The surface that this nanobody covered on the nitroreductase of Mycolicibacter engbaekii was made of beta strands and their adjoining loops, with a helix along one edge. It offered small aliphatic side chains interspersed with polar and charged ones. All structures and effects on binding described here were computed, and none has been tested by experiment.

Target sequence: MTRAVNGVLTRRIRRGGRLLGNTYGLVLTTVGRRTGTLRSTPVSYFPDGDGRWLIVASAAGAPKNPAWFFNLAAHPDKVQIELPDRTVAVRAEQLHGHQRDVAWQQISSTSKLFQRYAQKTDRELPVILLTEQRAAQES

Starting nanobody, numbered sequentially rather than by an antibody scheme: QVQLVESGGGLVRTGGSLRLSCAASGSISNINSFKWYRQAPGLQREWIATILSNGYVMYASSVEGRFTGSRENEETVYLYLNNLEPEDTAVYYCEVREFLSTPSYWGQGTQVTVSS

Computed backbone of the complex, before any changes:
Amino acid sequence: MTRAVNGVLTRRIRRGGRLLGNTYGLVLTTVGRRTGTLRSTPVSYFPDGDGRWLIVASAAGAPKNPAWFFNLAAHPDKVQIELPDRTVAVRAEQLHGHQRDVAWQQISSTSKLFQRYAQKTDRELPVILLTEQRAAQES
Amino acid sequence: QVQLVESGGGLVRTGGSLRLSCAASGSISNINSFKWYRQAPGLQREWIATILSNGYVMYASSVEGRFTGSRENEETVYLYLNNLEPEDTAVYYCEVREFLSTPSYWGQGTQVTVSS
């Protein structure tokens, strides 16, 4: 995804708009695994209850995972998401086995776009659970 | 518009501590986050901490455990620099962005110099 398209989609998310396939969007900020530089990209998400969001490392069905997938693997506790109404820190966890299958069934049942992405590639699309991190002294 | 003023920099010995502050002024509302960066001579600007509106703080690995960020109020944050080393010598910058806005605001920076 080009820098110009990312800029347009980021502004759309910040204004409460939907992304391709009428999906909800967030702006995902990760720490570059080698550089330590903050990297931000618009990503479709699927709700998974309070303080929980699902994202898919689809890269639109390309054969390789997107760069942010590897950044999350390297720095799973240094992740920020921006929603239209708030910005939150999250911890990233890749789902496996039964947990992944349940999440994927939910995603694919609500999004033909993501069904098509999965059909375009032989790799199993990683499903990532984002869980809100709260300040330690708030409770 | 919005102006940011960083302050609290200075000269300190290795092992010393400083408190930096970043204060936003002007017509600003709904600040999304405060971010701290630093830039040493000849190097690219390095992200070091993000302070969110709810007070949660994320740190770059290079400063984790030594630096502590805190939010004083909606317009002011601090960055406590502890156990400073010569490698921490840099100009420290604050960046602010409002919710639902693309442009960021930057201060002019505050110099931190750590001597042996």
């Amino acid at each position: 995804m080009t820098r110009a398209v990312n800029g347009v989609l980021t502004r759309r998310i910040r204004r409460g708009g939907r992304l391709l396939g009428n999906t909800y969007g967030l702006v995902l900020t990760t720490v570059g695994r080698r550089t330590g530089t903050l990297r931000s990209t618009p990503v479709s998400y699927f709700p998974d209850g309070d303080g929980r969001w699902l994202i898919v490392a689809s890269a639109a069905g390309a054969p390789k995972n997107p760069a942010w997938f590897f950044n999350l693997a390297a720095h799973p506790d240094k992740v920020q998401i921006e929603l239209p109404d708030r910005t939150v820190a999250v911890r990233a966890e890749q789902l496996h086995g039964h947990q992944r299958d349940v999440a994927w069934q939910q995603i694919s049942s609500t999004s033909k776009l993501f069904q098509r992405y999965a059909q375009k590639t032989d790799r199993e699309l990683p499903v990532i659970l984002l869980t809100e991190q709260r300040a330690a002294q708030e409770s | 518009q919005v102006q940011l003023v960083e302050s609290g920099g200075g000269l300190v010995r290795t092992g010393g501590s400083l408190r930096l502050s970043c204060a936003a002024s002007g017509s600003i509302s709904n600040i999304n986050s405060f971010k701290w960066y630093r830039q040493a001579p000849g190097l690219q600007r390095e992200w070091i901490a993000t302070i969110l509106s709810n007070g949660y703080v994320m740190y770059a690995s290079s400063v984790e455990g030594r630096f502590t960020g805190s939010r004083e109020n909606e317009e002011t944050v601090y960055l406590y620099l502890n156990n400073l080393e010569p490698e921490d010598t840099a100009v420290y910058y604050c960046e602010v962005r409002e919710f639902l806005s693309t442009p960021s605001y930057w201060g002019q920076g505050t110099q931190v110099t750590v001597s042996s």

In the starting model, the binder's CDR2 lay across target residues Lys78 to Gln80, Val88, Ala89 and Gln133. CDR1 reached Thr87, the framework rested on Val31 and Leu38, and CDR3 met Arg14, Glu82 and the loop around Asp85. Each mutant was built on and compared with the template, meaning the best design so far.

The first mutant, Thr102Gln in CDR3, scored about level with the template. Threonine had only grazed the target's helical Arg11 and Arg14, and glutamine made no lasting contact, as might be expected of a peripheral position. The substitution was not kept.

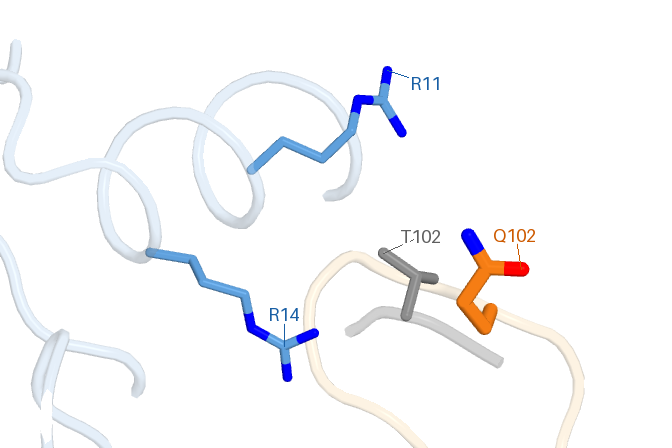
Thr102Gln near target Arg11 and Arg14, with the old side chain in gray, the new one in orange and target residues in blue. Here and below, any dashes link polar atoms that lie close in one sampled model; the text goes by what most predictions agree on, which may be fewer bonds.

Tyr59Arg, in CDR2, scored far below the template. Tyr59 had made a backbone hydrogen bond with target Lys78, and the mutant could not be placed reliably on the target. A new positive charge near that lysine may have been unfavorable, or the tyrosine ring may have supported the local fold.

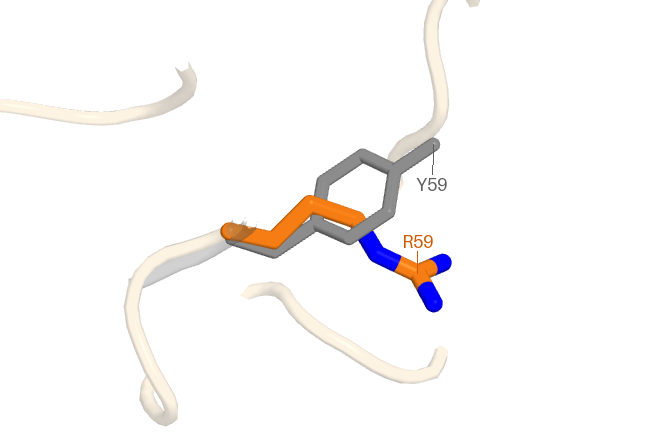
Tyr59Arg laid onto the template's pose, with no target residue near enough to be drawn.

Thr50Ser/Gly55Asp, both in CDR2, scored below the template. Thr50 had lightly touched target Leu38 and Gln80, while Gly55 had skimmed target Ala135. No dependable binding pose emerged, so the effect of removing a methyl group could not be separated from that of replacing a flexible glycine with an acid.

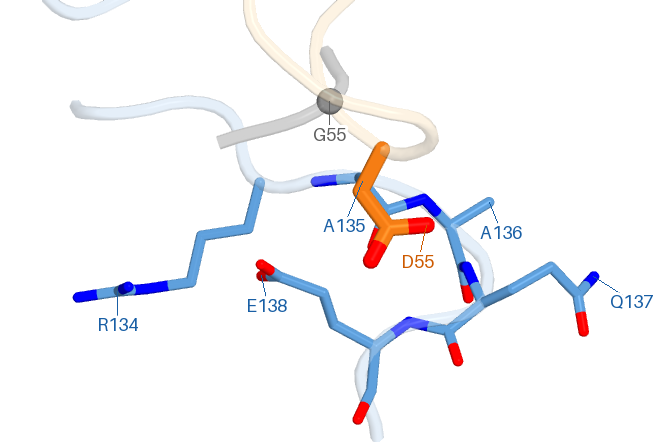
Gly55Asp laid onto the template's pose beside target Arg134 to Glu138.

Lys35Arg/Leu52Thr also scored below the template. Lys35 in CDR1 had leaned on target Leu38, and Leu52 in CDR2 on target Val88 and Ala89. The mutant's placement was uncertain. A shorter, more polar threonine would plausibly cover that aliphatic patch less well, although the bulkier arginine could also have been responsible.

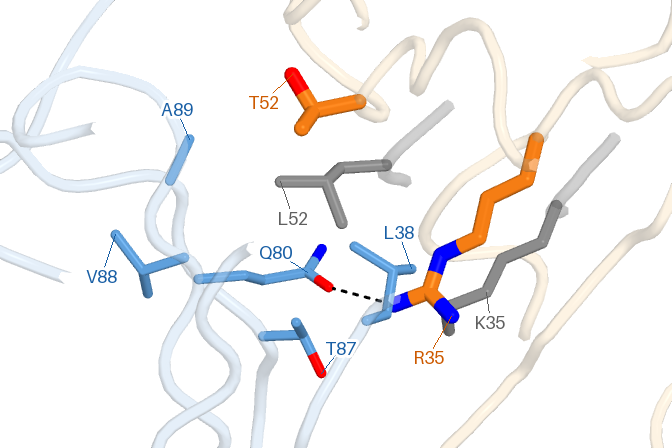
Lys35Arg and Leu52Thr with target Leu38, Gln80, Thr87, Val88 and Ala89.

Asn30Arg/Leu52Phe scored above the template and replaced it. Phe52 retained leucine's contacts with target Val88 and Ala89 and extended to Gln80 and Thr87, as a broad ring can do across neighboring strands. Binder Lys35 gained a hydrogen bond to target Gln80 and binder Asn54 one to the backbone of target Gln133, while binder Phe99 left target Thr87. Position 30 in CDR1 had no stable contact before or after, which suggested that the phenylalanine mattered more, but neither substitution was tested alone.

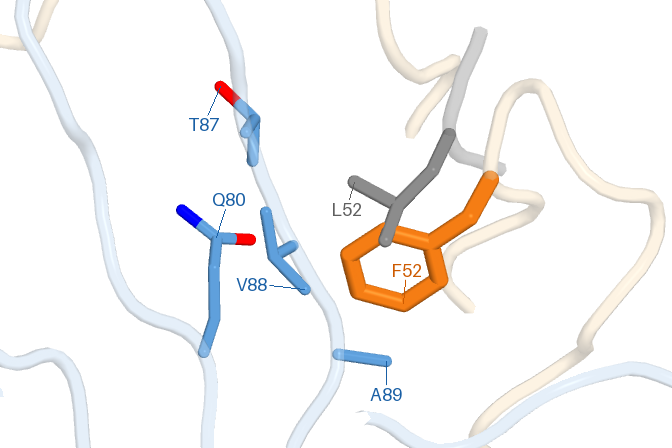
Leu52Phe with target Gln80, Thr87, Val88 and Ala89.

Met58Arg/Leu100Phe scored far below this new template. There, Met58 in CDR2 had lain against target Lys78, Val79 and Ala89, and Leu100 in CDR3 against target Val27 and Glu82, with a backbone hydrogen bond to the latter. The mutant gave no trustworthy pose. Exchanging a nonpolar methionine for a cation beside a lysine was one possible cause, though the ring at position 100 may have contributed.

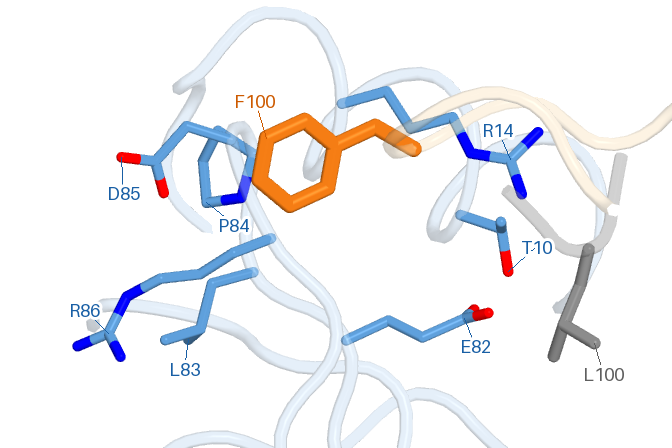
Leu100Phe laid onto the template's pose among target Thr10, Arg14 and Glu82 to Arg86.

The CDR2 pair Phe52Ile/Gly55Arg scored far below the template too. It removed the ring that spanned target Gln80 and Thr87 to Ala89, and put a long charged chain where glycine had brushed target Ala135. With the mutant's position unresolved, reduced coverage by the branched isoleucine and a poor fit of the arginine both remained possible.

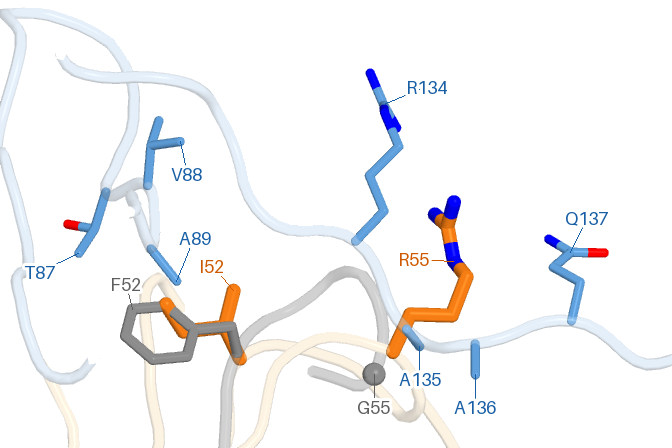
Phe52Ile and Gly55Arg laid onto the template's pose, with target Thr87 to Ala89 and Arg134 to Gln137.

With Tyr56His in CDR2, the design scored below the template. Tyrosine had covered target Ala89, Gln133, Arg134 and Ala135 and hydrogen-bonded to Gln133. Histidine kept only the packing against Ala89 and Gln133, so its smaller ring apparently lacked the reach to span both strand and loop. Elsewhere, binder Ser61 gained a hydrogen bond to target Lys78, and binder Lys35 lost its bond to target Gln80.

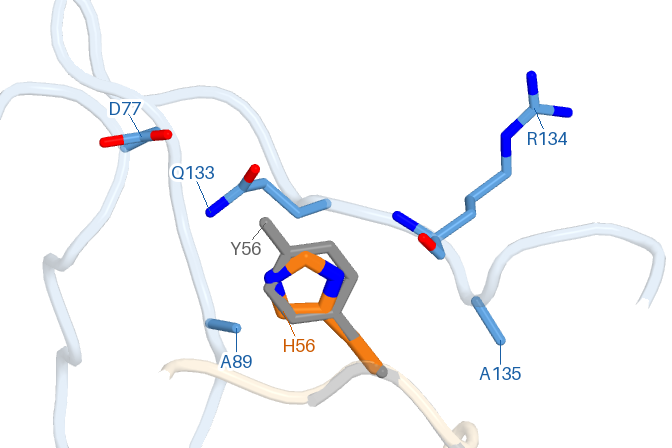
Tyr56His with target Asp77, Ala89 and Gln133 to Ala135.

Thr50Ile, in CDR2, scored far above the template and was carried forward. Locally little changed: threonine had grazed target Gln80, and isoleucine grazed both Gln80 and Leu38. Farther away, binder Leu100 gained packing against target Ile13, Arg14 and Leu83, while the bond from binder Lys35 to Gln80 disappeared. Isoleucine keeps threonine's branched shape but is larger and nonpolar, which may have suited the neighborhood of Leu38 and helped seat the binder. Its own light contacts did not explain so large a gain.

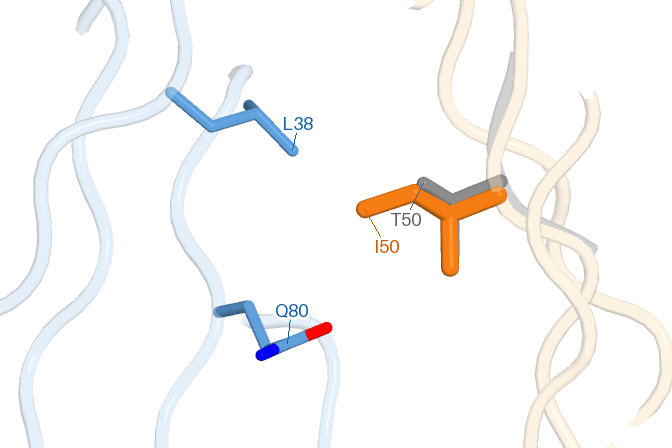
Thr50Ile with target Leu38 and Gln80.

Ser33Tyr, in CDR1, scored far below the updated template. Both side chains rested on target Thr87, so the ring found no additional partner. Binder Trp47 gained a hydrogen bond to the backbone of target Gly36, but in CDR3 Phe99 lost target Pro84 and Arg86, and Leu100 lost target Ile13. The extra bulk may have pushed the neighboring loop out of place.

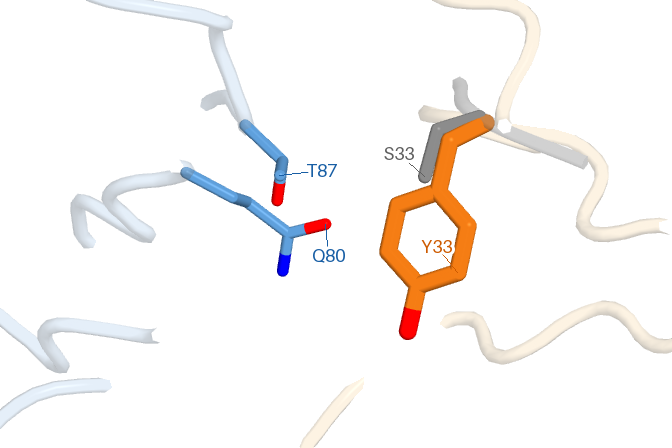
Ser33Tyr with target Gln80 and Thr87.

The CDR3 mutant Arg97Gln scored below the template. Arginine had formed a salt bridge with target Glu82, whereas the shorter, neutral glutamine found no consistent partner. Binder Phe99 also shifted from target Asp85 and Arg86 to Arg14. In this arrangement of the loop, the charge pair probably helped hold CDR3 in position.

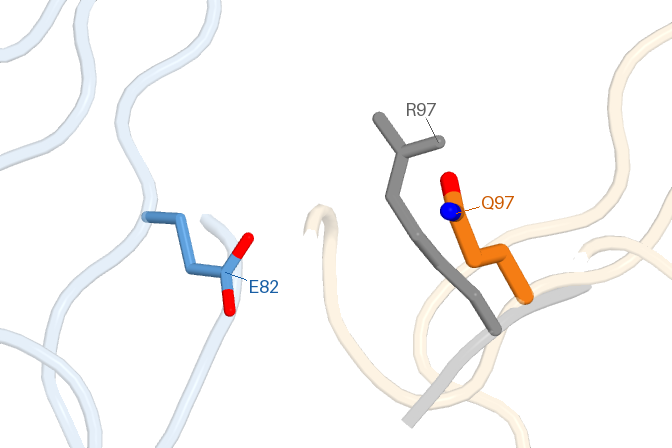
Arg97Gln with target Glu82.

Phe52Arg/Arg97Tyr scored far below the template. The substitutions removed both the CDR2 ring lying over target Gln80 and Thr87 to Ala89 and the CDR3 salt bridge to target Glu82, and no convincing pose was found. A charged group seemed ill suited to the patch around Val88, but either change could have done the damage.

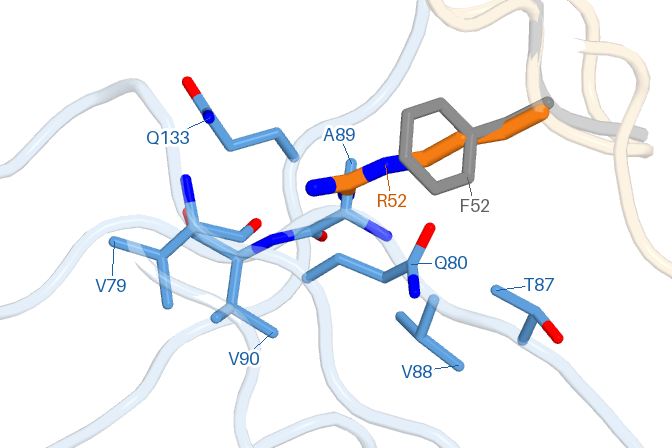
Phe52Arg laid onto the template's pose near target Val79, Gln80, Thr87 to Val90 and Gln133.

Leu100Tyr, in CDR3, scored above the template and took its place. Leucine had contacted target Thr10, Ile13, Arg14, Val27 and Glu82 to Pro84. Tyrosine instead lay against Val27 and Ser40 and made a backbone hydrogen bond with Glu82. Binder Phe99 left target Pro84 and Asp85 and occupied much of leucine's former site, and the salt bridge from binder Arg97 was lost. In CDR1, Arg30 now packed against target Asp85 and bonded to its backbone, while Asn32 reached target Arg86. The benefit thus seemed to come from a wider rearrangement that accommodated both CDR3 rings.

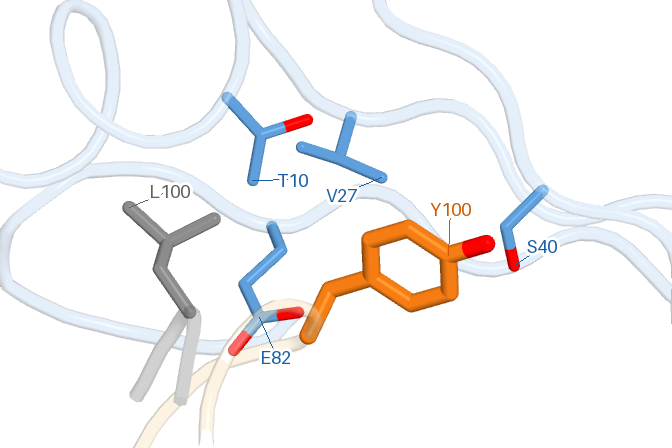
Leu100Tyr with target Thr10, Val27, Ser40 and Glu82, the old binder laid onto the new pose.

Asn54Asp/Tyr59Pro, both in CDR2, scored far below that template. Asn54 had hydrogen-bonded to the backbone of target Gln133, whereas aspartate bonded to the backbone of Ala135 and brought a negative charge close to Glu132. Pro59 preserved the backbone bond with target Lys78. Despite some new contacts elsewhere, binder Glu98 lost its salt bridge to target Arg14, and CDR1 lost packing against target Asp85 and Arg86. Charge repulsion, loss of the tyrosine ring or proline's rigidity could each have contributed.

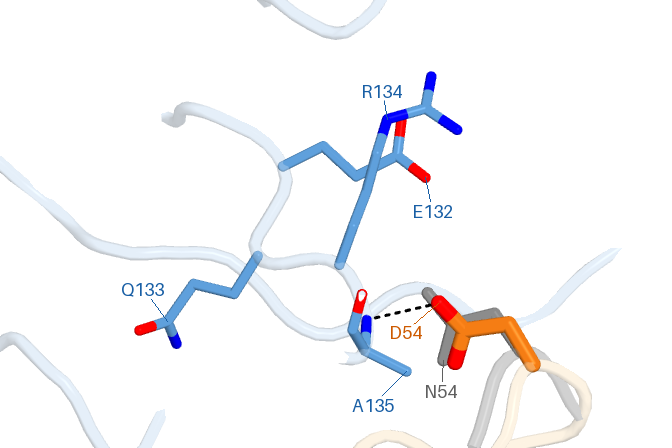
Asn54Asp with target Glu132 to Ala135.

In CDR3, Phe99Tyr/Tyr100Met scored far below the template. Phe99 had nestled among target Thr10, Ile13, Arg14, Val27 and Glu82, but Tyr99 held only Arg14. Met100 touched target Thr10 and Val27, without tyrosine's contact to Ser40 or its backbone bond to Glu82. The salt bridge from binder Glu98 and the CDR1 packing against target Asp85 and Arg86 were also lost, suggesting that the pair unsettled this whole side of the interface.

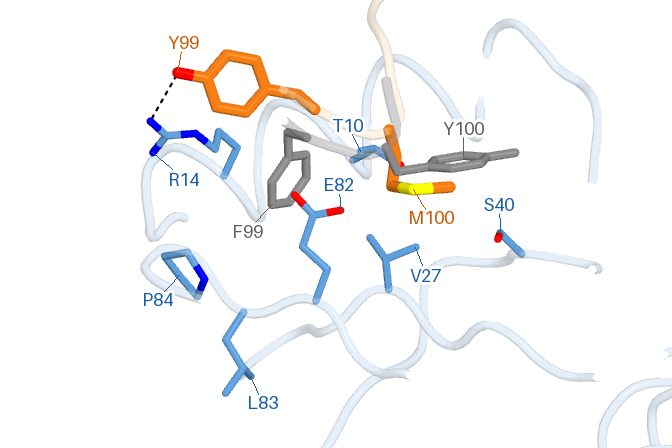
Phe99Tyr and Tyr100Met with target Thr10, Arg14, Val27, Ser40 and Glu82 to Pro84.

Gly55Trp, in CDR2, scored below the template. For all its size, tryptophan only skimmed target Ala135, as glycine had. Binder Asn32 and Trp47 gained hydrogen bonds to target Thr87 and Gly36, respectively, but CDR1 gave up its hold on target Asp85 and Arg86. Glycine may have allowed a backbone shape that other residues adopt less easily.

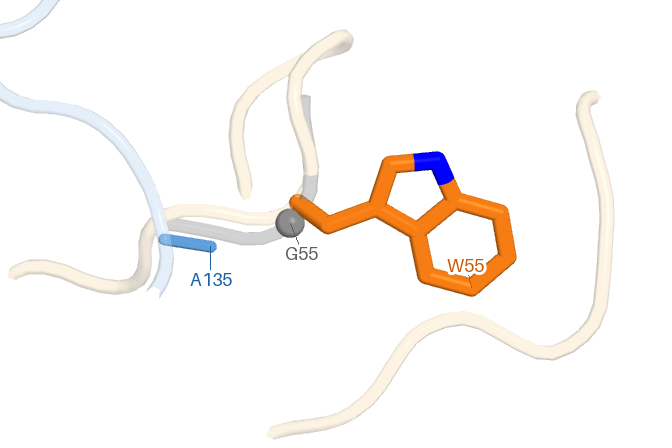
Gly55Trp with target Ala135.

On its own, Phe99Tyr scored below the template. The ring stayed against target Arg14 and Glu82 but lost Thr10, Ile13 and Val27. Since tyrosine differs only by a hydroxyl, the largely nonpolar part of this site probably had no room or partner for that group. The drop was smaller than with Phe99Tyr/Tyr100Met, implying that the methionine had carried a cost of its own in that pair.

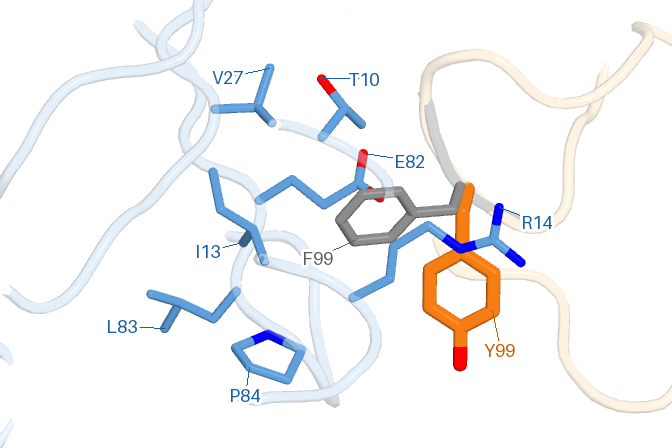
Phe99Tyr with target Thr10, Ile13, Arg14, Val27 and Glu82 to Pro84.

The best design overall was Asn30Arg/Thr50Ile/Leu52Phe/Leu100Tyr. It scored far above the starting nanobody, and its interface was predicted with confidence.

Final sequence: QVQLVESGGGLVRTGGSLRLSCAASGSISRINSFKWYRQAPGLQREWIAIIFSNGYVMYASSVEGRFTGSRENEETVYLYLNNLEPEDTAVYYCEVREFYSTPSYWGQGTQVTVSS

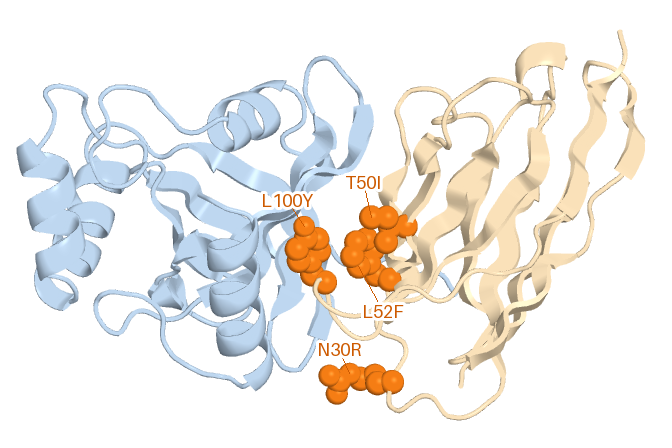
The final complex, with the target in pale blue, the binder in pale orange and the side chains of Arg30, Ile50, Phe52 and Tyr100 as orange spheres.

Taken together, the predictions favored a binder that covered this target's strands with aromatic and nonpolar side chains. In CDR2 that meant isoleucine at position 50 near target Leu38, phenylalanine at 52 over target Gln80 and Thr87 to Ala89, and tyrosine at 56 reaching target Gln133. In CDR3 they favored phenylalanine at 99, between the target's helix and Val27, and tyrosine at 100 against target Val27 and Ser40. Polar links accompanied this packing in the best model: binder Arg30 and Asn54 bonded to the target backbone, and binder Glu64 and Glu98 paired with target Lys78 and Arg14.

The predictions disfavored bulky rings at binder positions 33 and 55, a smaller ring at 56, arginine in place of Tyr59 and a hydroxyl on the ring at 99. Arginine was preferred to glutamine at 97 while it paired with target Glu82, although the best design no longer used that bridge. Less certainly, because the evidence came from double mutants, they also argued against smaller or charged residues at 52, a positive charge at 58 beside target Lys78, and a negative charge at 54 beside target Glu132.